# Antibody replacements against ribonuclease VapC

The target is ribonuclease VapC from Poribacteria bacterium.

Target sequence: MIVVDCSVLIAGLLPDEVEKQAQLLLEDLQYGKTVAVVPSLFYQEISNALLMAYRRKRINRDVLQQYLDVITILPVTVDTAAATQGSTMKRVCELAEKHGLTTYDASYLELAMRLELLLATLDADLYNVAVEIGVAYPMTTD

Starting antibody Fv, numbered sequentially along each chain: VH: EVQLVQSGPELKKPGASVKVSCKASGYIFTLFGINWVRQAPGQGLEWMGWINTKRGKPTYADDFKGRFVFSLDTSVSTAYLQISSLKAEDTAVYYCERFPGGYNWGQGTLVTVSS VL: DIQVTQSPSSLSASVGDRVTITCITSTDNTYLLNWYQQKPGKVPKLLISGTSDLQPGVPSRFSGSGSGTDFTLTISSLQPEDVATYYCLQKYNYTFTFGQGTKVEIK

Co-folded model of the target and the binder:
């Protein structure tokens, strides 16, 4: 079980991406080697990222719909405890402030720390903080 | 809409070969793998293996290593199952299924092997 | 190798009865177990994915649950149209394993 952000799934889906570790992780999710847990904002983030790829003409409408279909069948669980507890909101804010992150990025970090899971991300700032804390899934060793 | 359309029924003698086709439509063929599932008459579902359509790499269940070959023609969005040296116990319905998801099945292809 | 043991192999119940079908797996993976319904001469139909996710158009009398290695399909009030064979399927590490099937009949 891992925490995954939208940057990894976007890199695994989009053509001409050179991130082999992201492609392998997407396949691990698709074909049942691992499962993922995400904060509640994940689906808003991933749908927005795919819509922007369509609007920027990197993908057409048929490809957008099919990438959305791939996302919906992945074994992804949403962590609702973080969305419903004020103490979690406070921890996310403290992590964001301490490490110079958005609260959106810090929510992935908080989730990985609380569940004792590795965080897979291609966002450089989030990745560097995850390495510092010891929760980084290895994305750059390839 | 997603569809998997399989080739028609086959009647074969022992020792012959058969090639079952599974033509996919309504999606980007390389985004999903293809499972092959066997069901002998009156028996349960049996997973034979799958093929990664992006990489063209087959994976076979242990009981299906040997005479069973998965292949693709991505130019026509079609997966194939070839069975060589047919035996009477190969008599079954063979399904293709879009993997993962479990929602999209071909209609099945009956292969009958009799002398 | 992954093993999936489905029980019972068959059952007979009255209309309106609660029916329970069980799968026990050799590996712990609660998010990757599917349930299928197959009527005679038909292709299998996915009822439940991910242990508990009811598919669109599947009646709410069907439910799935499970934890660890124990998984259950429940029909809360059996109907005549539910006569079928039911299969569980575990996905693990790029492989599939079907249960043996449970044939459900009306008394």
């Amino acid at each position: 079980m891992i925490v995954v952000d939208c940057s990894v799934l976007i890199a695994g889906l989009l053509p001409d991406e050179v991130e082999k570790q992201a492609q392998l992780l997407l396949e691990d999710l698709q074909y049942g080697k691992t499962v993922a847990v995400v904060p509640s904002l994940f689906y808003q983030e991933i749908s927005n990222a795919l819509l922007m790829a369509y609007r920027r003409k990197r993908i057409n409408r048929d490809v957008l719909q099919q990438y959305l279909d791939v996302i919906t069948i992945l074994p992804v669980t949403v962590d609702t405890a973080a969305a419903t507890q004020g103490s979690t909101m406070k921890r996310v804010c403290e992590l964001a402030e301490k490490h110079g992150l958005t609260t959106y990025d810090a929510s992935y970090l908080e989730l990985a720390m609380r569940l004792e899971l590795l965080l897979a991300t291609l966002d450089a700032d989030l990745y560097n903080v995850a390495v510092e804390i010891g929760v980084a899934y290895p994305m750059t060793t390839d | 809409e997603v569809q998997l359309v399989q080739s028609g029924p086959e009647l074969k003698k022992p020792g012959a070969s058969v090639k079952v086709s599974c033509k996919a439509s309504g999606y980007i063929f390389t985004l999903f793998g293809i499972n092959w599932v066997r069901q002998a008459p009156g028996q349960g579902l049996e997973w034979m293996g799958w093929i990664n359509t992006k990489r063209g790499k087959p994976t076979y269940a242990d009981d299906f290593k040997g005479r069973f070959v998965f292949s693709l023609d991505t130019s026509v969005s079609t997966a194939y199952l070839q069975i060589s040296s047919l035996k009477a116990e190969d008599t079954a319905v063979y399904y293709c299924e879009r993997f993962p998801g479990g929602y999209n099945w071909g209609q099945g292809t009956l292969v009958t092997v009799s002398s | 190798d992954i093993q999936v043991t489905q029980s019972p192999s068959s059952l007979s119940a009255s209309v309106g009865d609660r029916v329970t079908i069980t799968c026990i797996t050799s590996t712990d993976n609660t998010y990757l177990l599917n349930w299928y319904q197959q009527k005679p001469g038909k292709v299998p139909k996915l009822l439940i994915s991910g242990t508990s996710d009811l598919q669109p158009g599947v009646p709410s009398r069907f439910s799935g649950s499970g934890s660890g290695t124990d998984f259950t399909l429940t029909i809360s009030s059996l109907q005549p149209e539910d006569v079928a064979t039911y299969y569980c399927l575990q996905k693990y590490n790029y492989t599939f394993t079907f249960g043996q099937g449970t044939k459900v009949e009306i008394k």

All structures and binding outcomes here come from computation rather than experiment.

## Trial 1: H:F32Y + L:T95R

With H:F32Y + L:T95R, predicted binding comes out stronger than for the starting design. (H: and L: mark the heavy and light chains; target residues carry no prefix.) In CDR-H1, H:Y32 rests against the helical residues V70 and I73, just as phenylalanine does. Neither threonine nor arginine at L:95 makes a lasting contact, so the contacts do not explain the gain. This variant becomes the working design.

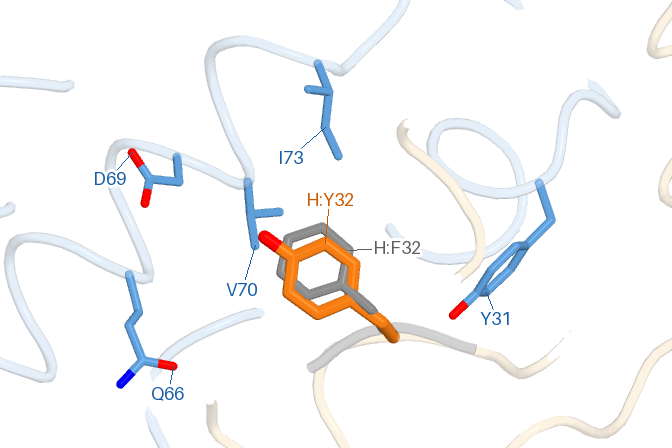
H:F32Y, with the old side chain in gray, the new one in orange, and target residues including V70 and I73 in blue. Only one of the repeated predictions is pictured each time, with dashes for its possible hydrogen bonds; the text counts only contacts that most of the models share.

## Trial 2: H:I28D + H:R55Y

Applied to the working design, H:I28D + H:R55Y strongly disfavors predicted binding. Beforehand, H:I28 lies against V63 and Q66, and H:R55 in CDR-H2 forms a salt bridge with E27. The variant cannot be placed reliably on the target. Putting a charge beside V63 and removing the positive partner of E27 are both plausible costs. Neither replacement is kept.

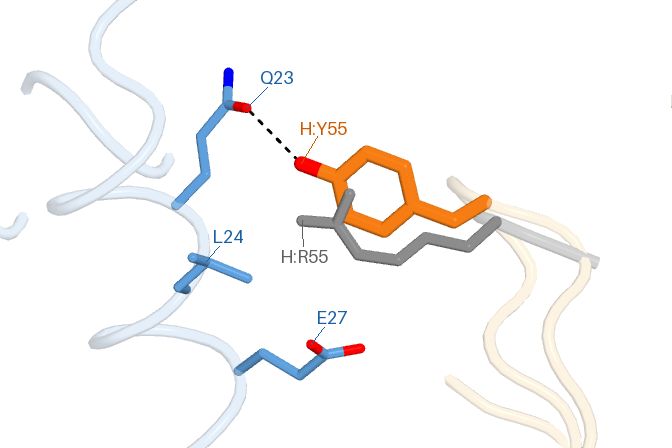
H:R55Y, shown with Q23, L24 and E27.

## Trial 3: H:R55L + H:F99I + L:Y94A

The computed verdict on H:R55L + H:F99I + L:Y94A is reduced binding. Leucine at H:55 only grazes E27 and cannot form a salt bridge. In CDR-L3, L:A94 retains the backbone hydrogen bond with Y31 and contact with Y31 and K33, but loses tyrosine's hydrogen bonds to D28 and its packing against E27 and D28. H:I99 still meets Y31, so the lost polar interactions seem the likelier cause. The working design stands.

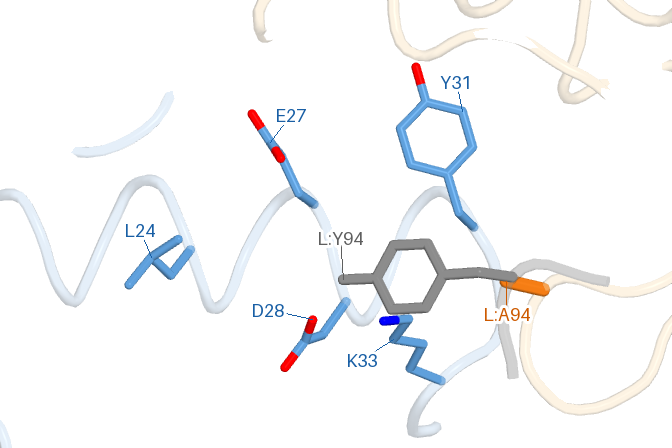
L:Y94A, shown with E27, D28, Y31 and K33.

## Trial 4: H:L31P + H:F99V + L:N93F

The H:L31P + H:F99V + L:N93F combination compromises predicted affinity for the target. In the working design, the backbones of H:L31 and L:N93 hydrogen-bond to Q30 and G32, respectively, and H:F99 touches Y31. The variant docks differently: H:P31 meets P138, H:V99 brushes G134, and L:F93 lies against E94, L95 and K98. Proline may distort CDR-H1, but any of the replacements could contribute to the move. All are discarded.

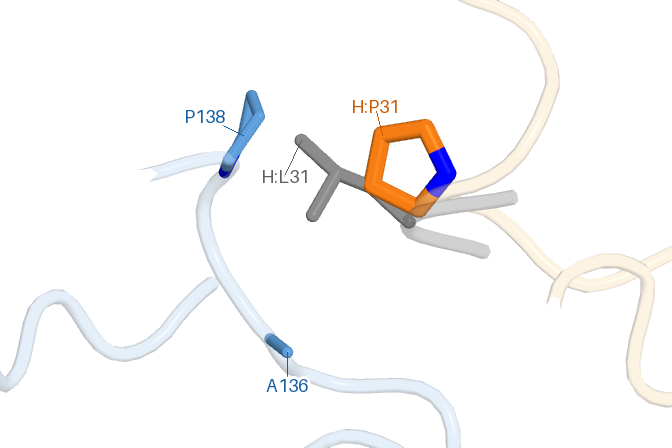
H:L31P near A136 and P138, with the old binder laid onto the new pose.

## Trial 5: H:Y32W + H:G33L

With H:Y32W + H:G33L, modelled binding comes out far weaker than for the working design. H:Y32 normally covers V70 and I73, while the backbone of H:G33 hydrogen-bonds to Y31. No dependable complex emerges for the variant. Both replacements add bulk, suggesting that this stretch of CDR-H1 has little room to spare. The pair is dropped.

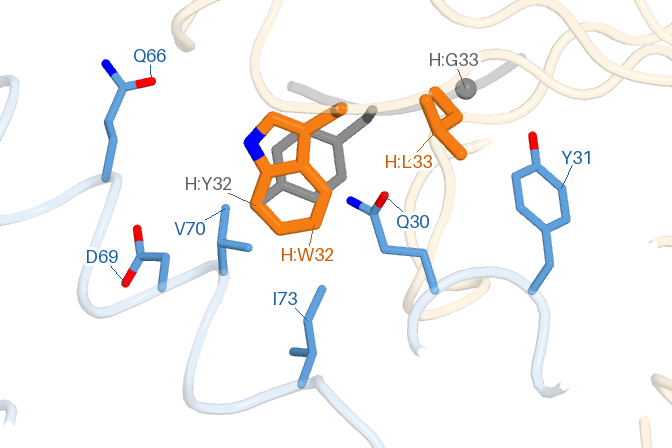
H:Y32W + H:G33L, shown with Q30, Y31, V70 and I73.

## Trial 6: L:K91Y

Applied to the working design, L:K91Y favors predicted binding. The lysine in CDR-L3 has no stable contact with the target, whereas tyrosine packs against Y31 and G32, where a helix gives way to a loop. A rigid aromatic ring probably suits this uncharged patch better than a flexible, charged side chain. Because the replacement is made alone, the gain belongs to it, and it joins the working design.

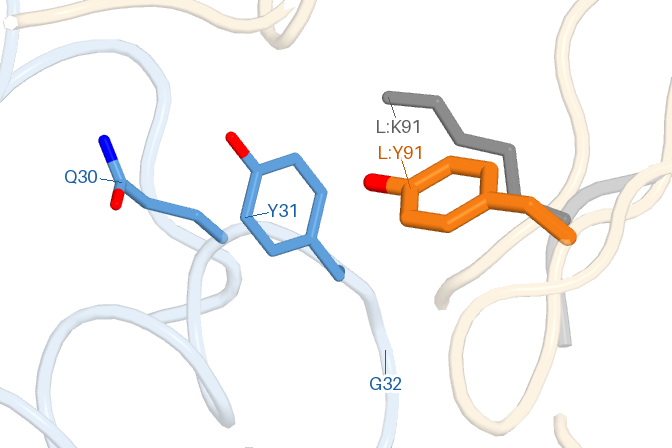
L:K91Y, shown with Q30, Y31 and G32.

## Trial 7: H:K54R + H:F99I + L:Y31W

The computed verdict on H:K54R + H:F99I + L:Y31W is improved binding. Lysine at H:54 scarcely reaches G12, but arginine hydrogen-bonds to its backbone and leans on Q23. In CDR-L1, tyrosine at L:31 touches M1 and V35, whereas tryptophan spans V35, P75 and V76; neighboring L:L32 gives up V35. H:I99 preserves the CDR-H3 contact with Y31.

Arginine's longer reach and tryptophan's broad face on nonpolar strand and loop residues may both help, although their contributions cannot be separated. All three replacements are carried forward.

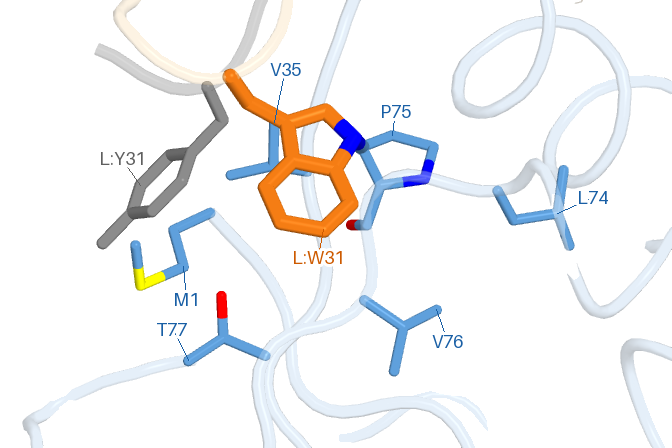
L:Y31W, shown with M1, V35, P75 and V76.

## Trial 8: L:T30K + L:T51A

The L:T30K + L:T51A pair leaves predicted affinity about where it is. Neither threonine engages the target steadily, nor does the new alanine. L:K30 and L:L32 gain contact with V35, and L:W31 with M1, but L:Y91 loses Y31 and G32. These gains and losses may cancel. The working design is unchanged.

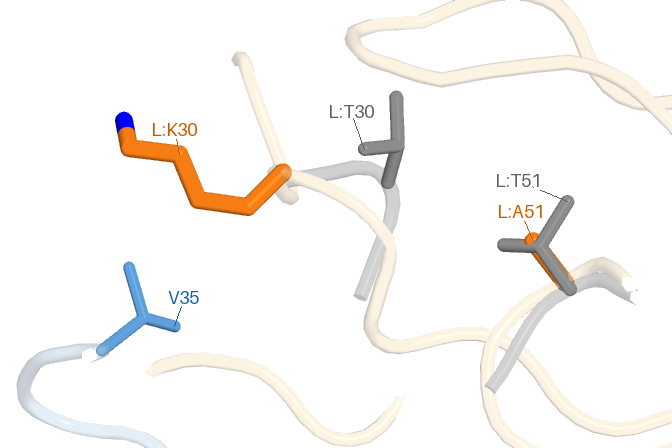
L:T30K + L:T51A, shown with V35.

## Trial 9: H:N52Y + H:I99Y + L:Y94D

With H:N52Y + H:I99Y + L:Y94D, predicted binding comes out much weaker than for the working design. Before the change, H:N52 hydrogen-bonds to E27, H:I99 touches Y31, and L:Y94 contacts E27, D28, Y31 and K33. The variant's placement is too uncertain to assign contacts. Aspartate may be repelled by E27 and D28, and the new tyrosines may crowd the helix. None is retained.

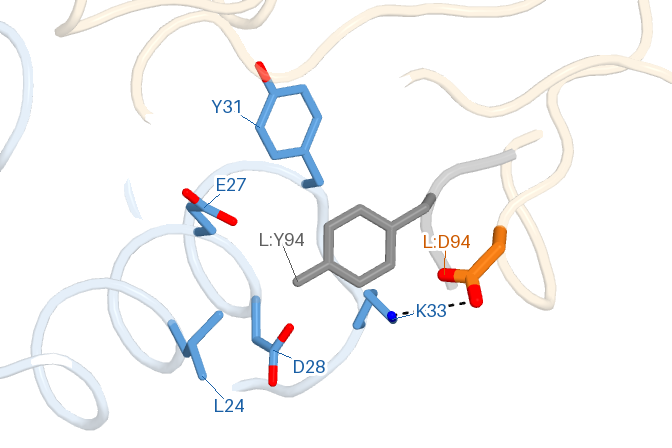
L:Y94D, shown with E27, D28, Y31 and K33.

## Trial 10: L:T30K + L:S52T

Applied to the working design, L:T30K + L:S52T is predicted to be roughly binding-neutral. Neither position holds a steady contact before or after. The contact between L:K30 and V35 from trial 8 does not recur, which suggests that it is marginal. The pair is not adopted.

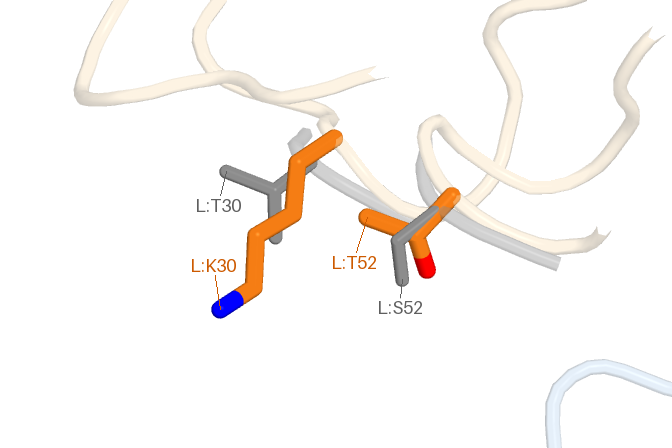
L:T30K + L:S52T, with no target residue near enough to draw.

## Trial 11: H:R54W

The computed verdict on H:R54W is reduced binding. Tryptophan only skims Q23 and E27, giving up arginine's hydrogen bond to the G12 backbone and its firmer contact with Q23. Added packing between H:R55 and E27 apparently does not compensate. The site seems to reward a long, flexible hydrogen-bond donor over aromatic bulk, and arginine stays.

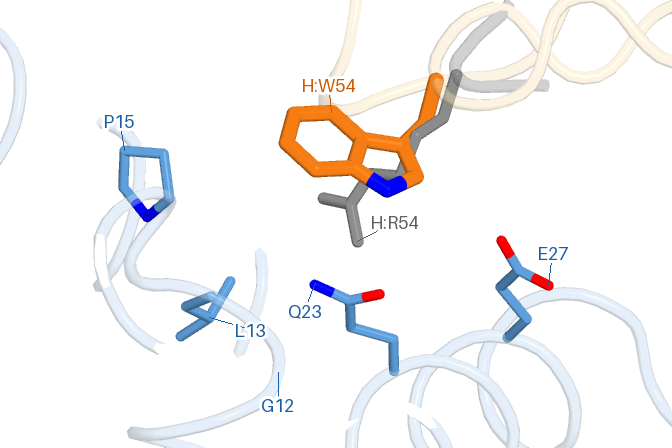
H:R54W, shown with G12, Q23 and E27.

## Trial 12: L:T51A + L:S52T

The L:T51A + L:S52T pair has little effect on predicted affinity. These CDR-L2 positions lack persistent target contacts with either the old or the new side chains, so such modest changes probably go unfelt at the interface. The working design stands.

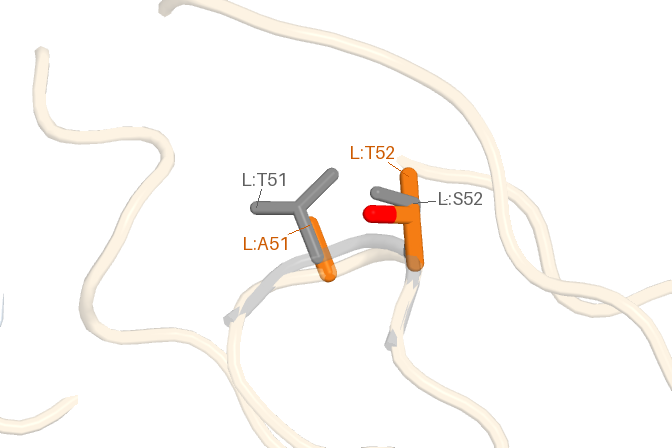
L:T51A + L:S52T, with no target residue close enough to show.

## Trial 13: H:I28E + H:G33A

With H:I28E + H:G33A, modelled binding comes out far weaker than for the working design. H:I28 ordinarily packs against V63 and Q66, and the H:G33 backbone bonds to Y31; the variant finds no convincing binding arrangement. An acidic residue at H:28 echoes trial 2, and a side chain at H:33 echoes trial 5. Both are suspect, but neither is tested alone. The pair is rejected.

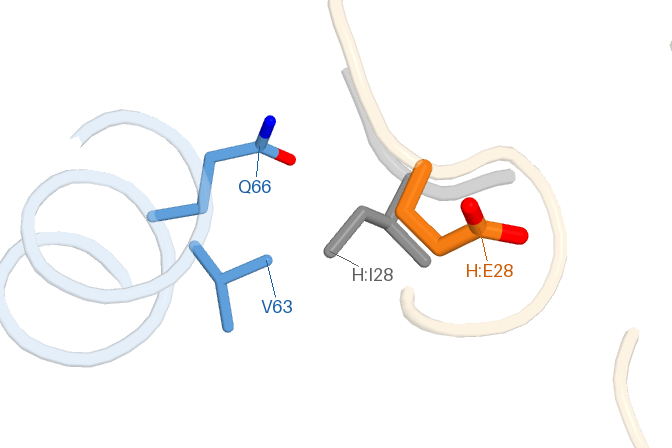
H:I28E beside V63 and Q66, with the variant laid onto the earlier design's pose.

## Trial 14: L:W31A + L:Y94L

Applied to the working design, L:W31A + L:Y94L disfavors predicted binding. Alanine loses tryptophan's hold on V35, P75 and V76. Leucine keeps the backbone bond with Y31 and packing against Y31 and K33 but, like alanine in trial 3, loses E27 and D28. L:Y91 also slips off G32. Lost nonpolar packing and lost hydrogen bonds probably both matter, and both aromatic residues stay.

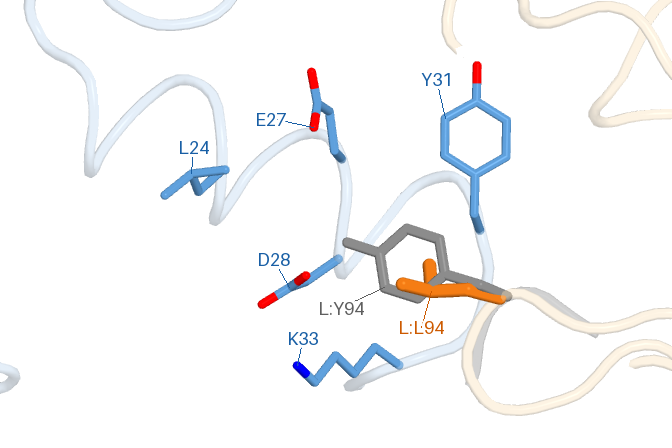
L:Y94L, shown with E27, D28, Y31 and K33.

## Trial 15: L:T51A

The computed verdict on L:T51A is essentially unchanged binding. Neither threonine nor alanine contacts the target steadily. Together with trials 8 and 12, this suggests that the threonine hydroxyl contributes little. The replacement is not kept.

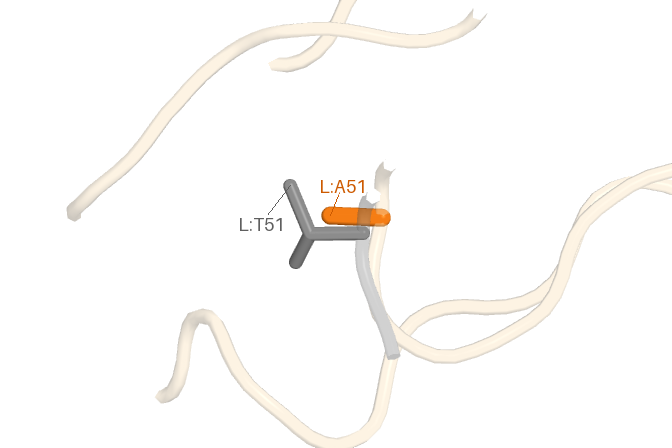
L:T51A, with no target residue within drawing distance.

## The resulting design and what the target favors

The best design is that of trial 7, carrying H:F32Y + H:K54R + H:F99I + L:Y31W + L:K91Y + L:T95R. It is predicted to bind far better than the starting design, and its interface is modelled with confidence.

Final sequence: VH: EVQLVQSGPELKKPGASVKVSCKASGYIFTLYGINWVRQAPGQGLEWMGWINTRRGKPTYADDFKGRFVFSLDTSVSTAYLQISSLKAEDTAVYYCERIPGGYNWGQGTLVTVSS VL: DIQVTQSPSSLSASVGDRVTITCITSTDNTWLLNWYQQKPGKVPKLLISGTSDLQPGVPSRFSGSGSGTDFTLTISSLQPEDVATYYCLQYYNYRFTFGQGTKVEIK

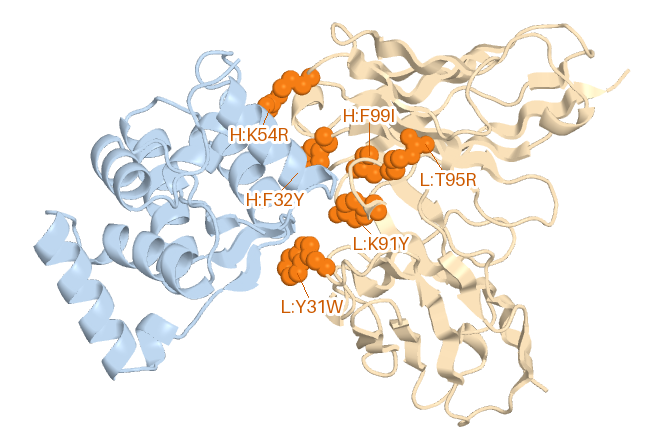
The final complex, with the target in pale blue, the binder in pale orange, and side chains that differ from the start as orange spheres.

The predictions favor a binder that surrounds the target's Y31 with aromatic and nonpolar side chains: H:W50, H:I99, H:P100, L:Y91 and L:Y94. Backbone hydrogen bonds from H:L31, H:G33, L:N93 and L:Y94 secure the stretch from Q30 to G32. Nearby polar groups call for hydrogen-bond donors and positive charge, with H:N52 and H:R55 facing E27, tyrosine at L:94 facing D28, and arginine at H:54 reaching G12. On the flanks, the favored design places H:I28 against V63, H:Y32 against V70 and I73, and a broad ring at L:31 over V35, P75 and V76.

The replacements tried at L:30, L:51 and L:52 make little predicted difference. The predictions argue against tryptophan at H:54 and, with the caution due to changes tested only in combination, against acidic residues at H:28 or L:94, proline at H:31, added bulk at H:33, loss of the charge at H:55, and removal of the rings at L:31 and L:94.